# Mutating a minibinder against a KTSC domain

A serine near the start of a helix sits at the centre of this binding site, offering both its hydroxyl and its backbone for hydrogen bonding. It belongs to the target, a KTSC domain-containing protein from Nakamurella panacisegetis. All structures and binding effects here are computed predictions, not measurements.

Target sequence: MLPAMQRHRVVSTTVASVGYDDRTAVLQIEFVQGQVYEYFMVPASVFHGLMKAASPGRFFGEFIRDKFRFRAL

Starting binder, 91 residues: SEEEELEKEFKDPKRKRLLLEIIVIILEEEGFPEVAEELKKYIKKPDKVSARIMLRLDILMKKLMSEDDSEEKKKEVEEVVKEAIEEIKKQ

Backbone model:
Amino acid sequence: MLPAMQRHRVVSTTVASVGYDDRTAVLQIEFVQGQVYEYFMVPASVFHGLMKAASPGRFFGEFIRDKFRFRAL
Amino acid sequence: SEEEELEKEFKDPKRKRLLLEIIVIILEEEGFPEVAEELKKYIKKPDKVSARIMLRLDILMKKLMSEDDSEEKKKEVEEVVKEAIEEIKKQ
């Protein structure tokens, strides 16, 4: 069994945890309702910005949602 | 390769604008308001910022995420961003 990407919990009413693999440029976001999405070809700046954002949910909606190819996990 | 595929993404003007906005936010939050303000001038001028410059800035943001707050790091960030801005101005 291959280990899943390591995700780190964040303080947000929308986003539960975030993971990033800089080798593959894959960003994983777990939402508080339980959904996990995997976003492809995501530059490190996007991950860094999400992790530094005062509101991760607002950052997601403004800079990530509908901006990158993704799949539901 | 990852760099080649990301470089293609950095040719798209809408992608460049999005990433420049994010990079400016990061620079402001990390304590580099002067270079952030200079870079902000190019958010609406993505044609002035080459894909190579975008990649270099993204690599810098990755380094910011993984390194300690040191005076040496702060000088590197300012130098890299200032060099990128000077390259934009001279093209």

That serine, target Ser45, hydrogen-bonds to Asp58 on binder helix 4. Binder helix 2 covers target Val46, Phe59 and Phe63, while helix 1 meets the target loop carrying Met41 and Pro43. Each round mutates the parent sequence, the best design so far, and is compared with it.

## Round 1: Ile26Leu

Does Ile26Leu leave binding intact?

Prediction: No, it severely impairs binding.

Ile26, on binder helix 2, rests against target Ser45, His48 and Gly49. With leucine, the binder has no reliable placement. Leucine is equally large but branches farther from the backbone, which may spoil the fit in this particular sequence background. The parent sequence stays.

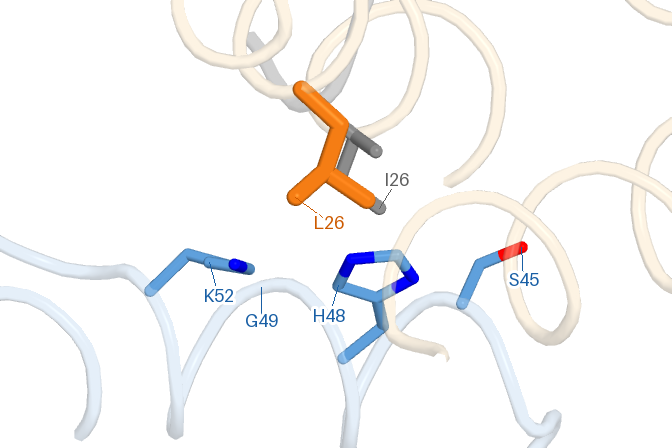
Ile26Leu overlaid on the parent's pose, with the old side chain gray, the new one orange, and target Ser45, His48, Gly49 and Lys52 blue. The close-ups each come from a single predicted structure, whose polar contacts are dashed; the text goes by what most predictions agree on, which may be fewer bonds.

## Round 2: Glu9Gln

Should you expect Glu9Gln to boost binding?

Prediction: Yes, a large boost is likely.

Glu9, on binder helix 1, only grazes target Met41. Glutamine hydrogen-bonds to the Met41 backbone and lies against target Pro43. Its amide can donate a hydrogen bond where a carboxylate cannot, which plausibly explains the gain. Binder Leu6 and Arg15 also gain packing against target Pro43 and Lys67, respectively. Gln9 is carried forward.

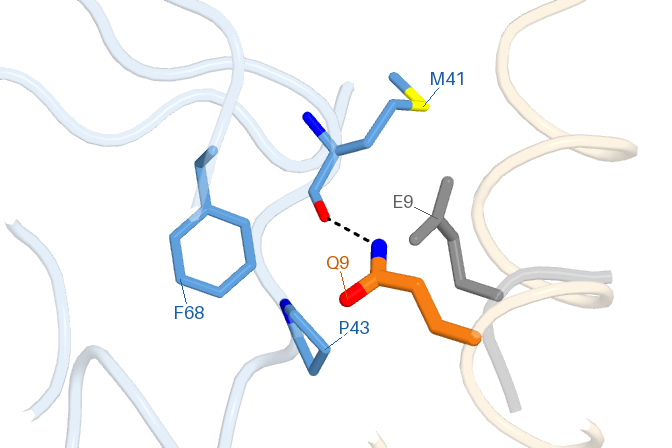
Glu9Gln with target Met41, Pro43 and Phe68.

## Round 3: Leu6Met

What is the expected effect of Leu6Met?

Prediction: It is expected to enhance binding.

On binder helix 1, both side chains touch target Met41 and Pro43. Elsewhere, binder Arg15 loses its packing against target Lys67, and binder Met65 leaves target Met51. Flexible methionine may settle more comfortably on the loop, but the contacts do not explain the gain. Met6 joins the parent sequence.

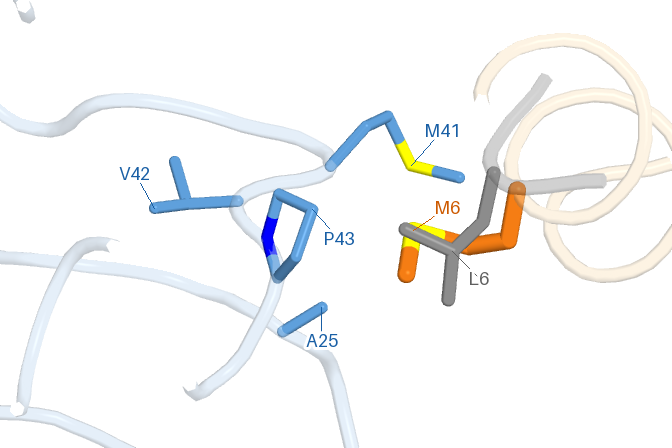
Leu6Met with target Ala25, Met41, Val42 and Pro43.

## Round 4: Ile22Met

Could Ile22Met give the binder a tighter hold?

Prediction: No, a much looser hold.

Ile22, on binder helix 2, nestles among target Ser45, Val46, Phe59 and Phe63. The variant yields no trustworthy complex. This largely hydrophobic patch probably suits a compact, branched side chain better than a long, flexible one. Ile22 stays.

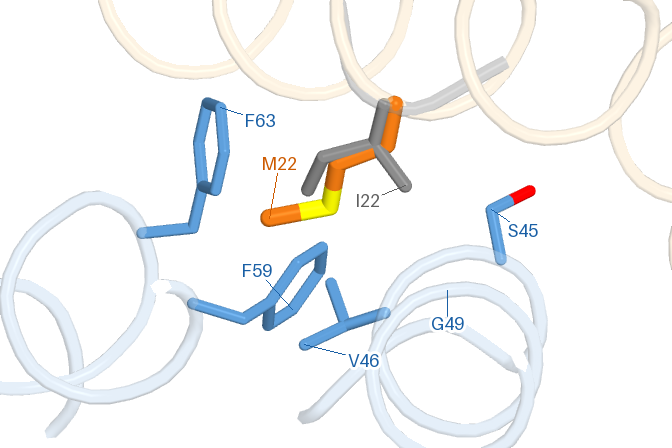
Ile22Met overlaid on the parent's pose, with target Ser45, Val46, Phe59 and Phe63.

## Round 5: Ile22Ala, Ile26Ser, Asp58Glu and Met61Lys

Does the variant with Ile22Ala, Ile26Ser, Asp58Glu and Met61Lys bind less well than the parent sequence?

Prediction: Yes, far less well.

All four original residues, on binder helices 2 and 4, gather around target Ser45. The mutations shrink both isoleucines, lengthen the hydrogen-bonding aspartate and put a charge where Met61 packs. No dependable binding arrangement emerges, and the blame cannot be assigned to any one change. None is kept.

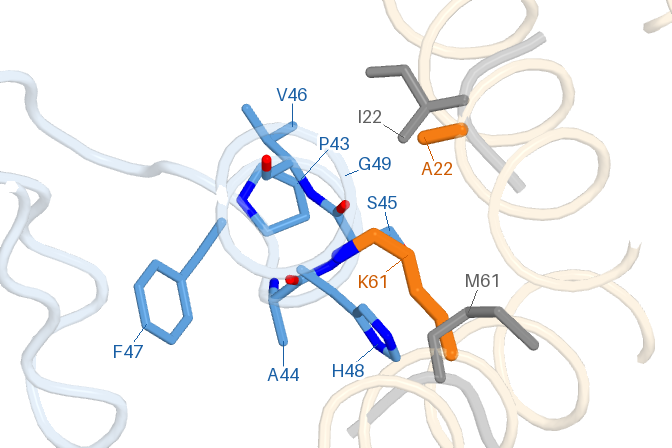
Ile22Ala and Met61Lys overlaid on the parent's pose, with target Pro43 through Gly49.

## Round 6: Ile25Tyr

Is binding preserved with Ile25Tyr?

Prediction: No, binding is impaired.

Ile25, on binder helix 2, touches target Phe63. Tyrosine instead reaches target Ala53 and hydrogen-bonds to the neighbouring Ala54 backbone, while binder Met65 regains target Met51. These additions apparently fail to make up for the lost hydrophobic contact with Phe63. Ile25 remains.

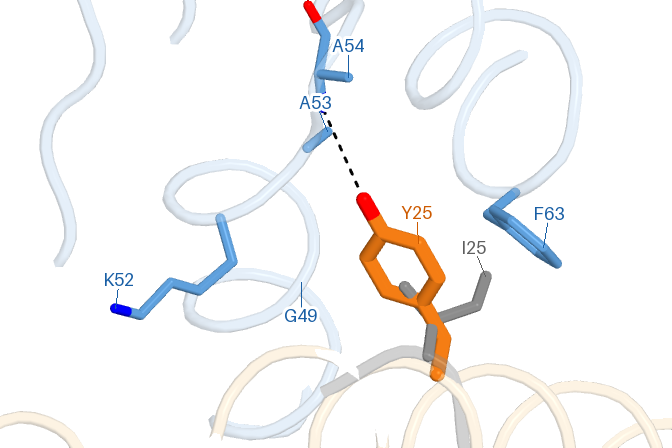
Ile25Tyr with target Lys52, Ala53, Ala54 and Phe63.

## Round 7: Asp58Gln

Is Asp58Gln likely to boost binding?

Prediction: No, expect a steep decline.

Binder Asp58 lies against target Pro43 and Ala44 and bonds to both the backbone and side chain of Ser45. A short, negatively charged side chain suits the start of a helix, where backbone NH groups lack partners. Longer, neutral glutamine probably caps this helix poorly, and the variant cannot be placed with confidence. Asp58 stays.

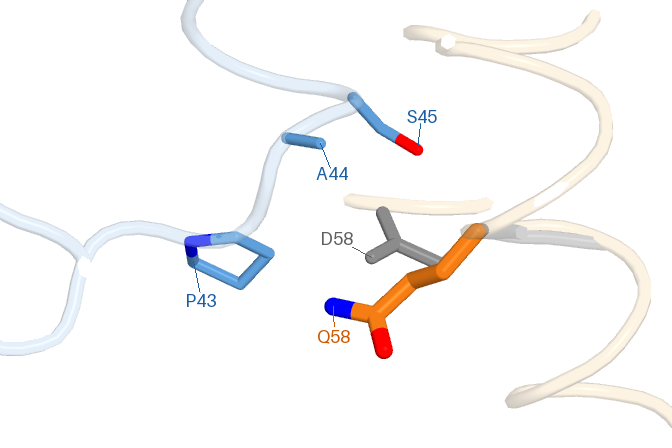
Asp58Gln overlaid on the parent's pose, with target Pro43, Ala44 and Ser45.

## Round 8: Met6Glu, Gln9Phe, Phe32Leu and Asp58Gln

What effect should Met6Glu, Gln9Phe, Phe32Leu and Asp58Gln have together?

Prediction: They are expected to diminish binding greatly.

Binder Met6 and Gln9 engage target Met41 and Pro43, whereas Phe32, in a binder loop, has no lasting target contact. The variant's position on the target is uncertain. Asp58Gln is damaging alone and could account for this, although a new charge at position 6 and the loss of the Gln9 amide may contribute. The set is dropped.

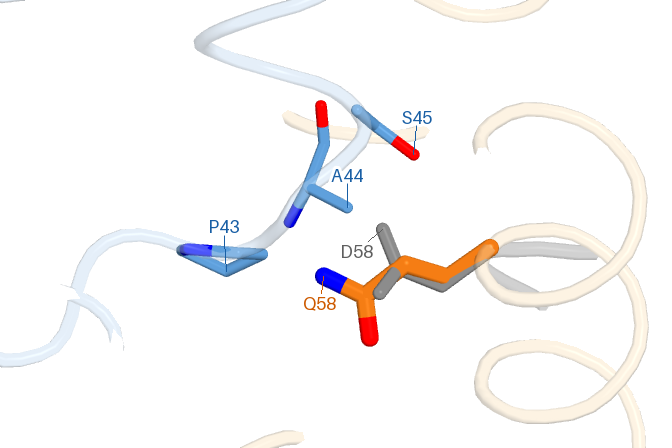
Asp58Gln from this combination overlaid on the parent's pose, with target Pro43, Ala44 and Ser45.

## Round 9: Leu18Lys, Ile23Ser, Lys62Arg and Leu64His

Could Leu18Lys, Ile23Ser, Lys62Arg and Leu64His tighten the binder's hold?

Prediction: No, the hold becomes far looser.

On binder helix 2, Leu18 meets target Phe63 and Ile23 brushes target Ser45. On helix 4, Lys62 lies against target Asp22 and Ala44, and Leu64 against target His48. No convincing complex results. Putting lysine's charge against Phe63 is a plausible cause, but no mutation here is tested alone. The parent sequence is unchanged.

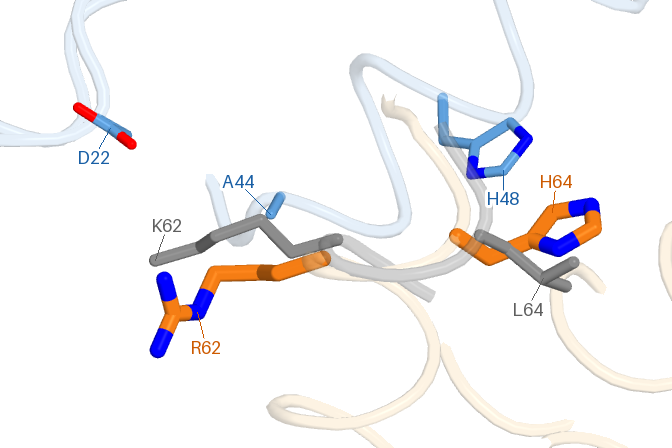
Lys62Arg and Leu64His overlaid on the parent's pose, with target Asp22, Ala44 and His48.

## Round 10: Gln9Phe

Does the Gln9Phe variant bind less well than the parent sequence?

Prediction: Yes, less well.

Phenylalanine touches target Pro43 and Phe68 but cannot make glutamine's hydrogen bond to the target Met41 backbone. Binder Glu2 and Arg15 also lose packing against target Met41 and Phe68, respectively. Together with round 2, this suggests that position 9 benefits more from a hydrogen-bond donor than from negative charge or aromatic bulk. Gln9 stays.

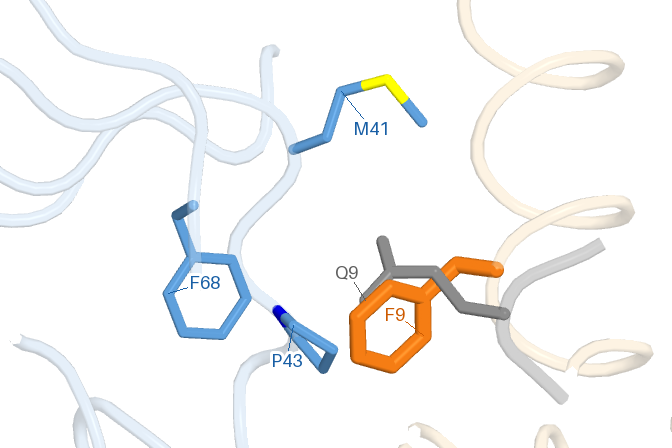
Gln9Phe with target Met41, Pro43 and Phe68.

## Round 11: Leu64Val

Does Leu64Val leave binding intact?

Prediction: Yes, essentially untouched.

Leu64, on binder helix 4, reaches target His48, while the shorter valine makes no consistent contact. Binder Glu30 and Met61 lose their hydrogen bonds to His48, Met61 leaves target Ser45, and binder Met65 picks up target Lys52. The lost contacts seem dispensable or compensated. With no advantage to valine, Leu64 remains.

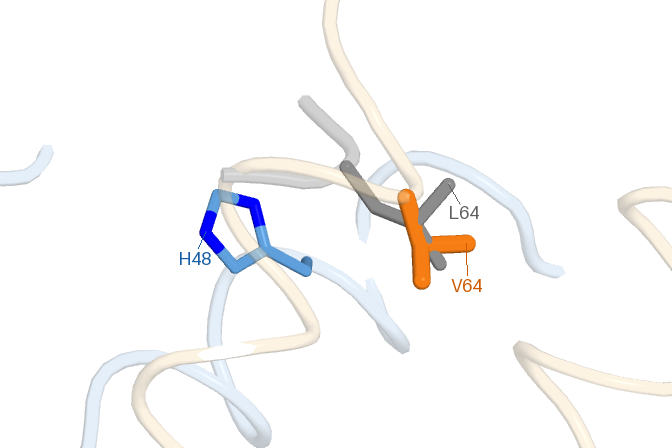
Leu64Val with target His48.

## Round 12: Leu18Phe

Should you expect a boost from Leu18Phe?

Prediction: No, expect binding to decline sharply.

Leu18, on binder helix 2, sits against target Phe63, and the phenylalanine variant has no well-defined binding position. The side chain remains hydrophobic, so the likely trouble is shape: a rigid ring may not fit where leucine does. Leu18 is retained.

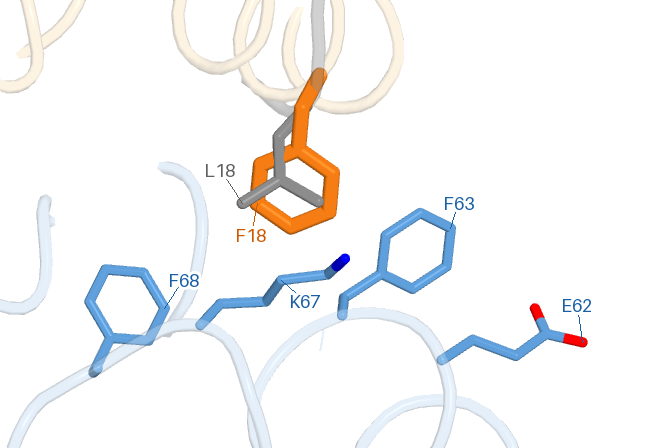
Leu18Phe overlaid on the parent's pose, with target Glu62, Phe63, Lys67 and Phe68.

## Round 13: Met65Ile

In short, what should Met65Ile do?

Prediction: It is expected to diminish binding.

On binder helix 4, both residues contact target Phe47 and His48, so the contacts leave the decline unexplained. Isoleucine's shorter reach and branching near the backbone may make the packing less snug. Met65 stays.

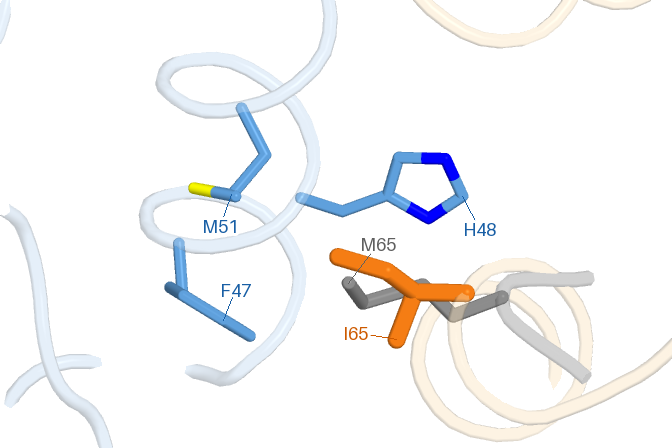
Met65Ile with target Phe47, His48 and Met51.

## Round 14: Arg15Met

Could Arg15Met give a tighter hold on the target?

Prediction: Yes, a tighter hold.

Arg15, on binder helix 2, hydrogen-bonds to the target Lys67 backbone and leans on target Phe68. Methionine keeps only the Phe68 contact. Binder Glu2, Gln9 and Glu30 also lose packing against target Met41, Pro43 and Lys52, respectively. These losses do not explain the gain, but an uncharged side chain may be easier to bury beside the ring. Met15 is carried forward.

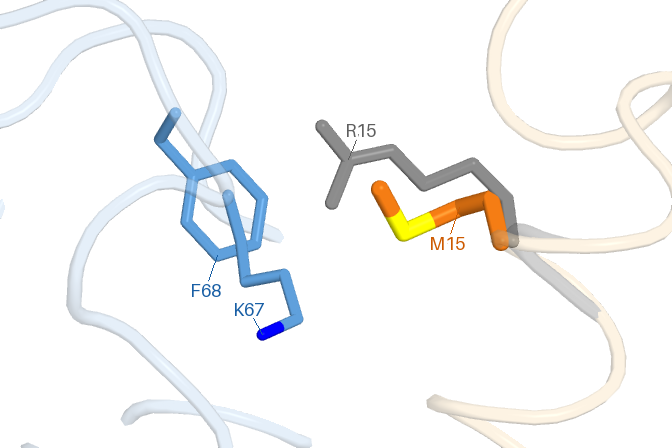
Arg15Met with target Lys67 and Phe68.

## Round 15: Glu2Leu, Met6Leu, Ile26Leu and Glu29Gln

Does the variant with Glu2Leu, Met6Leu, Ile26Leu and Glu29Gln bind less well than the parent sequence?

Prediction: No, it binds better.

On binder helix 1, position 2 trades a salt bridge with target Arg69 for packing against target Thr24, Ala25 and Met41. The restored Leu6 keeps Met41 but loses target Pro43. On helix 2, Leu26 keeps target His48 and exchanges Ser45 and Gly49 for Lys52, which binder position 29, previously out of contact, now skims. Binder Ile25 leaves target Phe63, and binder Glu30 and Met61 lose their hydrogen bonds to His48.

Ile26Leu alone fares badly in round 1, and Met6Leu reverses a favorable change, so context appears to matter. The hydrophobic contacts of Leu2 may drive the gain, but no variant isolates them. All four mutations enter the parent sequence.

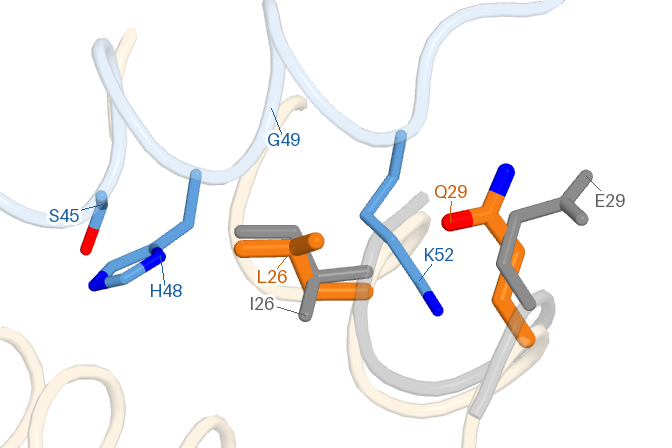
Ile26Leu and Glu29Gln with target Ser45, His48, Gly49 and Lys52.

## Round 16: Glu21Trp

Does binding stay intact with Glu21Trp?

Prediction: No, it is greatly impaired.

Glu21, on binder helix 2, touches target Phe63 and lies near the negative charge of target Glu62. Tryptophan removes that apparent repulsion and still touches Phe63, so the contacts do not account for the loss. Its bulk may be hard to accommodate. Glu21 stays.

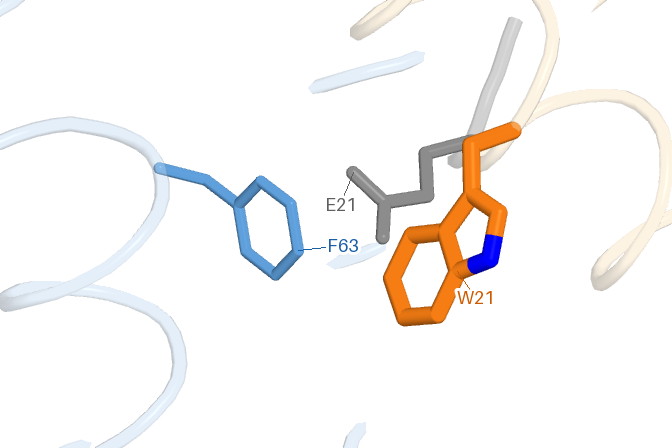
Glu21Trp with target Phe63.

## What this target wants from a binder

The best design comes from round 15 and is predicted to bind far better than the start. It carries Glu2Leu, Glu9Gln, Arg15Met, Ile26Leu and Glu29Gln.

Final binder: SLEEELEKQFKDPKMKRLLLEIIVILLEQEGFPEVAEELKKYIKKPDKVSARIMLRLDILMKKLMSEDDSEEKKKEVEEVVKEAIEEIKKQ

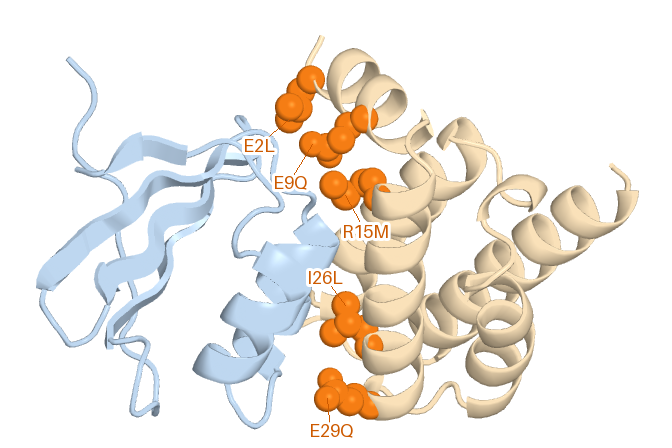
The final complex, with the target pale blue, the binder pale orange and side chains that differ from the start as orange spheres.

At the centre, the predictions favor a short acidic residue, binder Asp58, bonding to target Ala44 and Ser45, and branched aliphatic residues at binder positions 18, 22 and 25 near target Phe63.

Around that centre, they favor a hydrogen-bond donor, binder Gln9, for the target Met41 backbone, and flexible methionines at binder positions 15 and 65 against target Phe68 and His48. Leucines at binder positions 2, 6 and 26 complete the hydrophobic cover, though their support comes only in combination.

The predictions argue against aromatic rings at binder positions 9, 18, 21 and 25, and against longer side chains at 22 and 58. Extra contacts alone are a poor guide here: Ile25Tyr adds a hydrogen bond yet weakens predicted binding, while Arg15Met gives one up and strengthens it.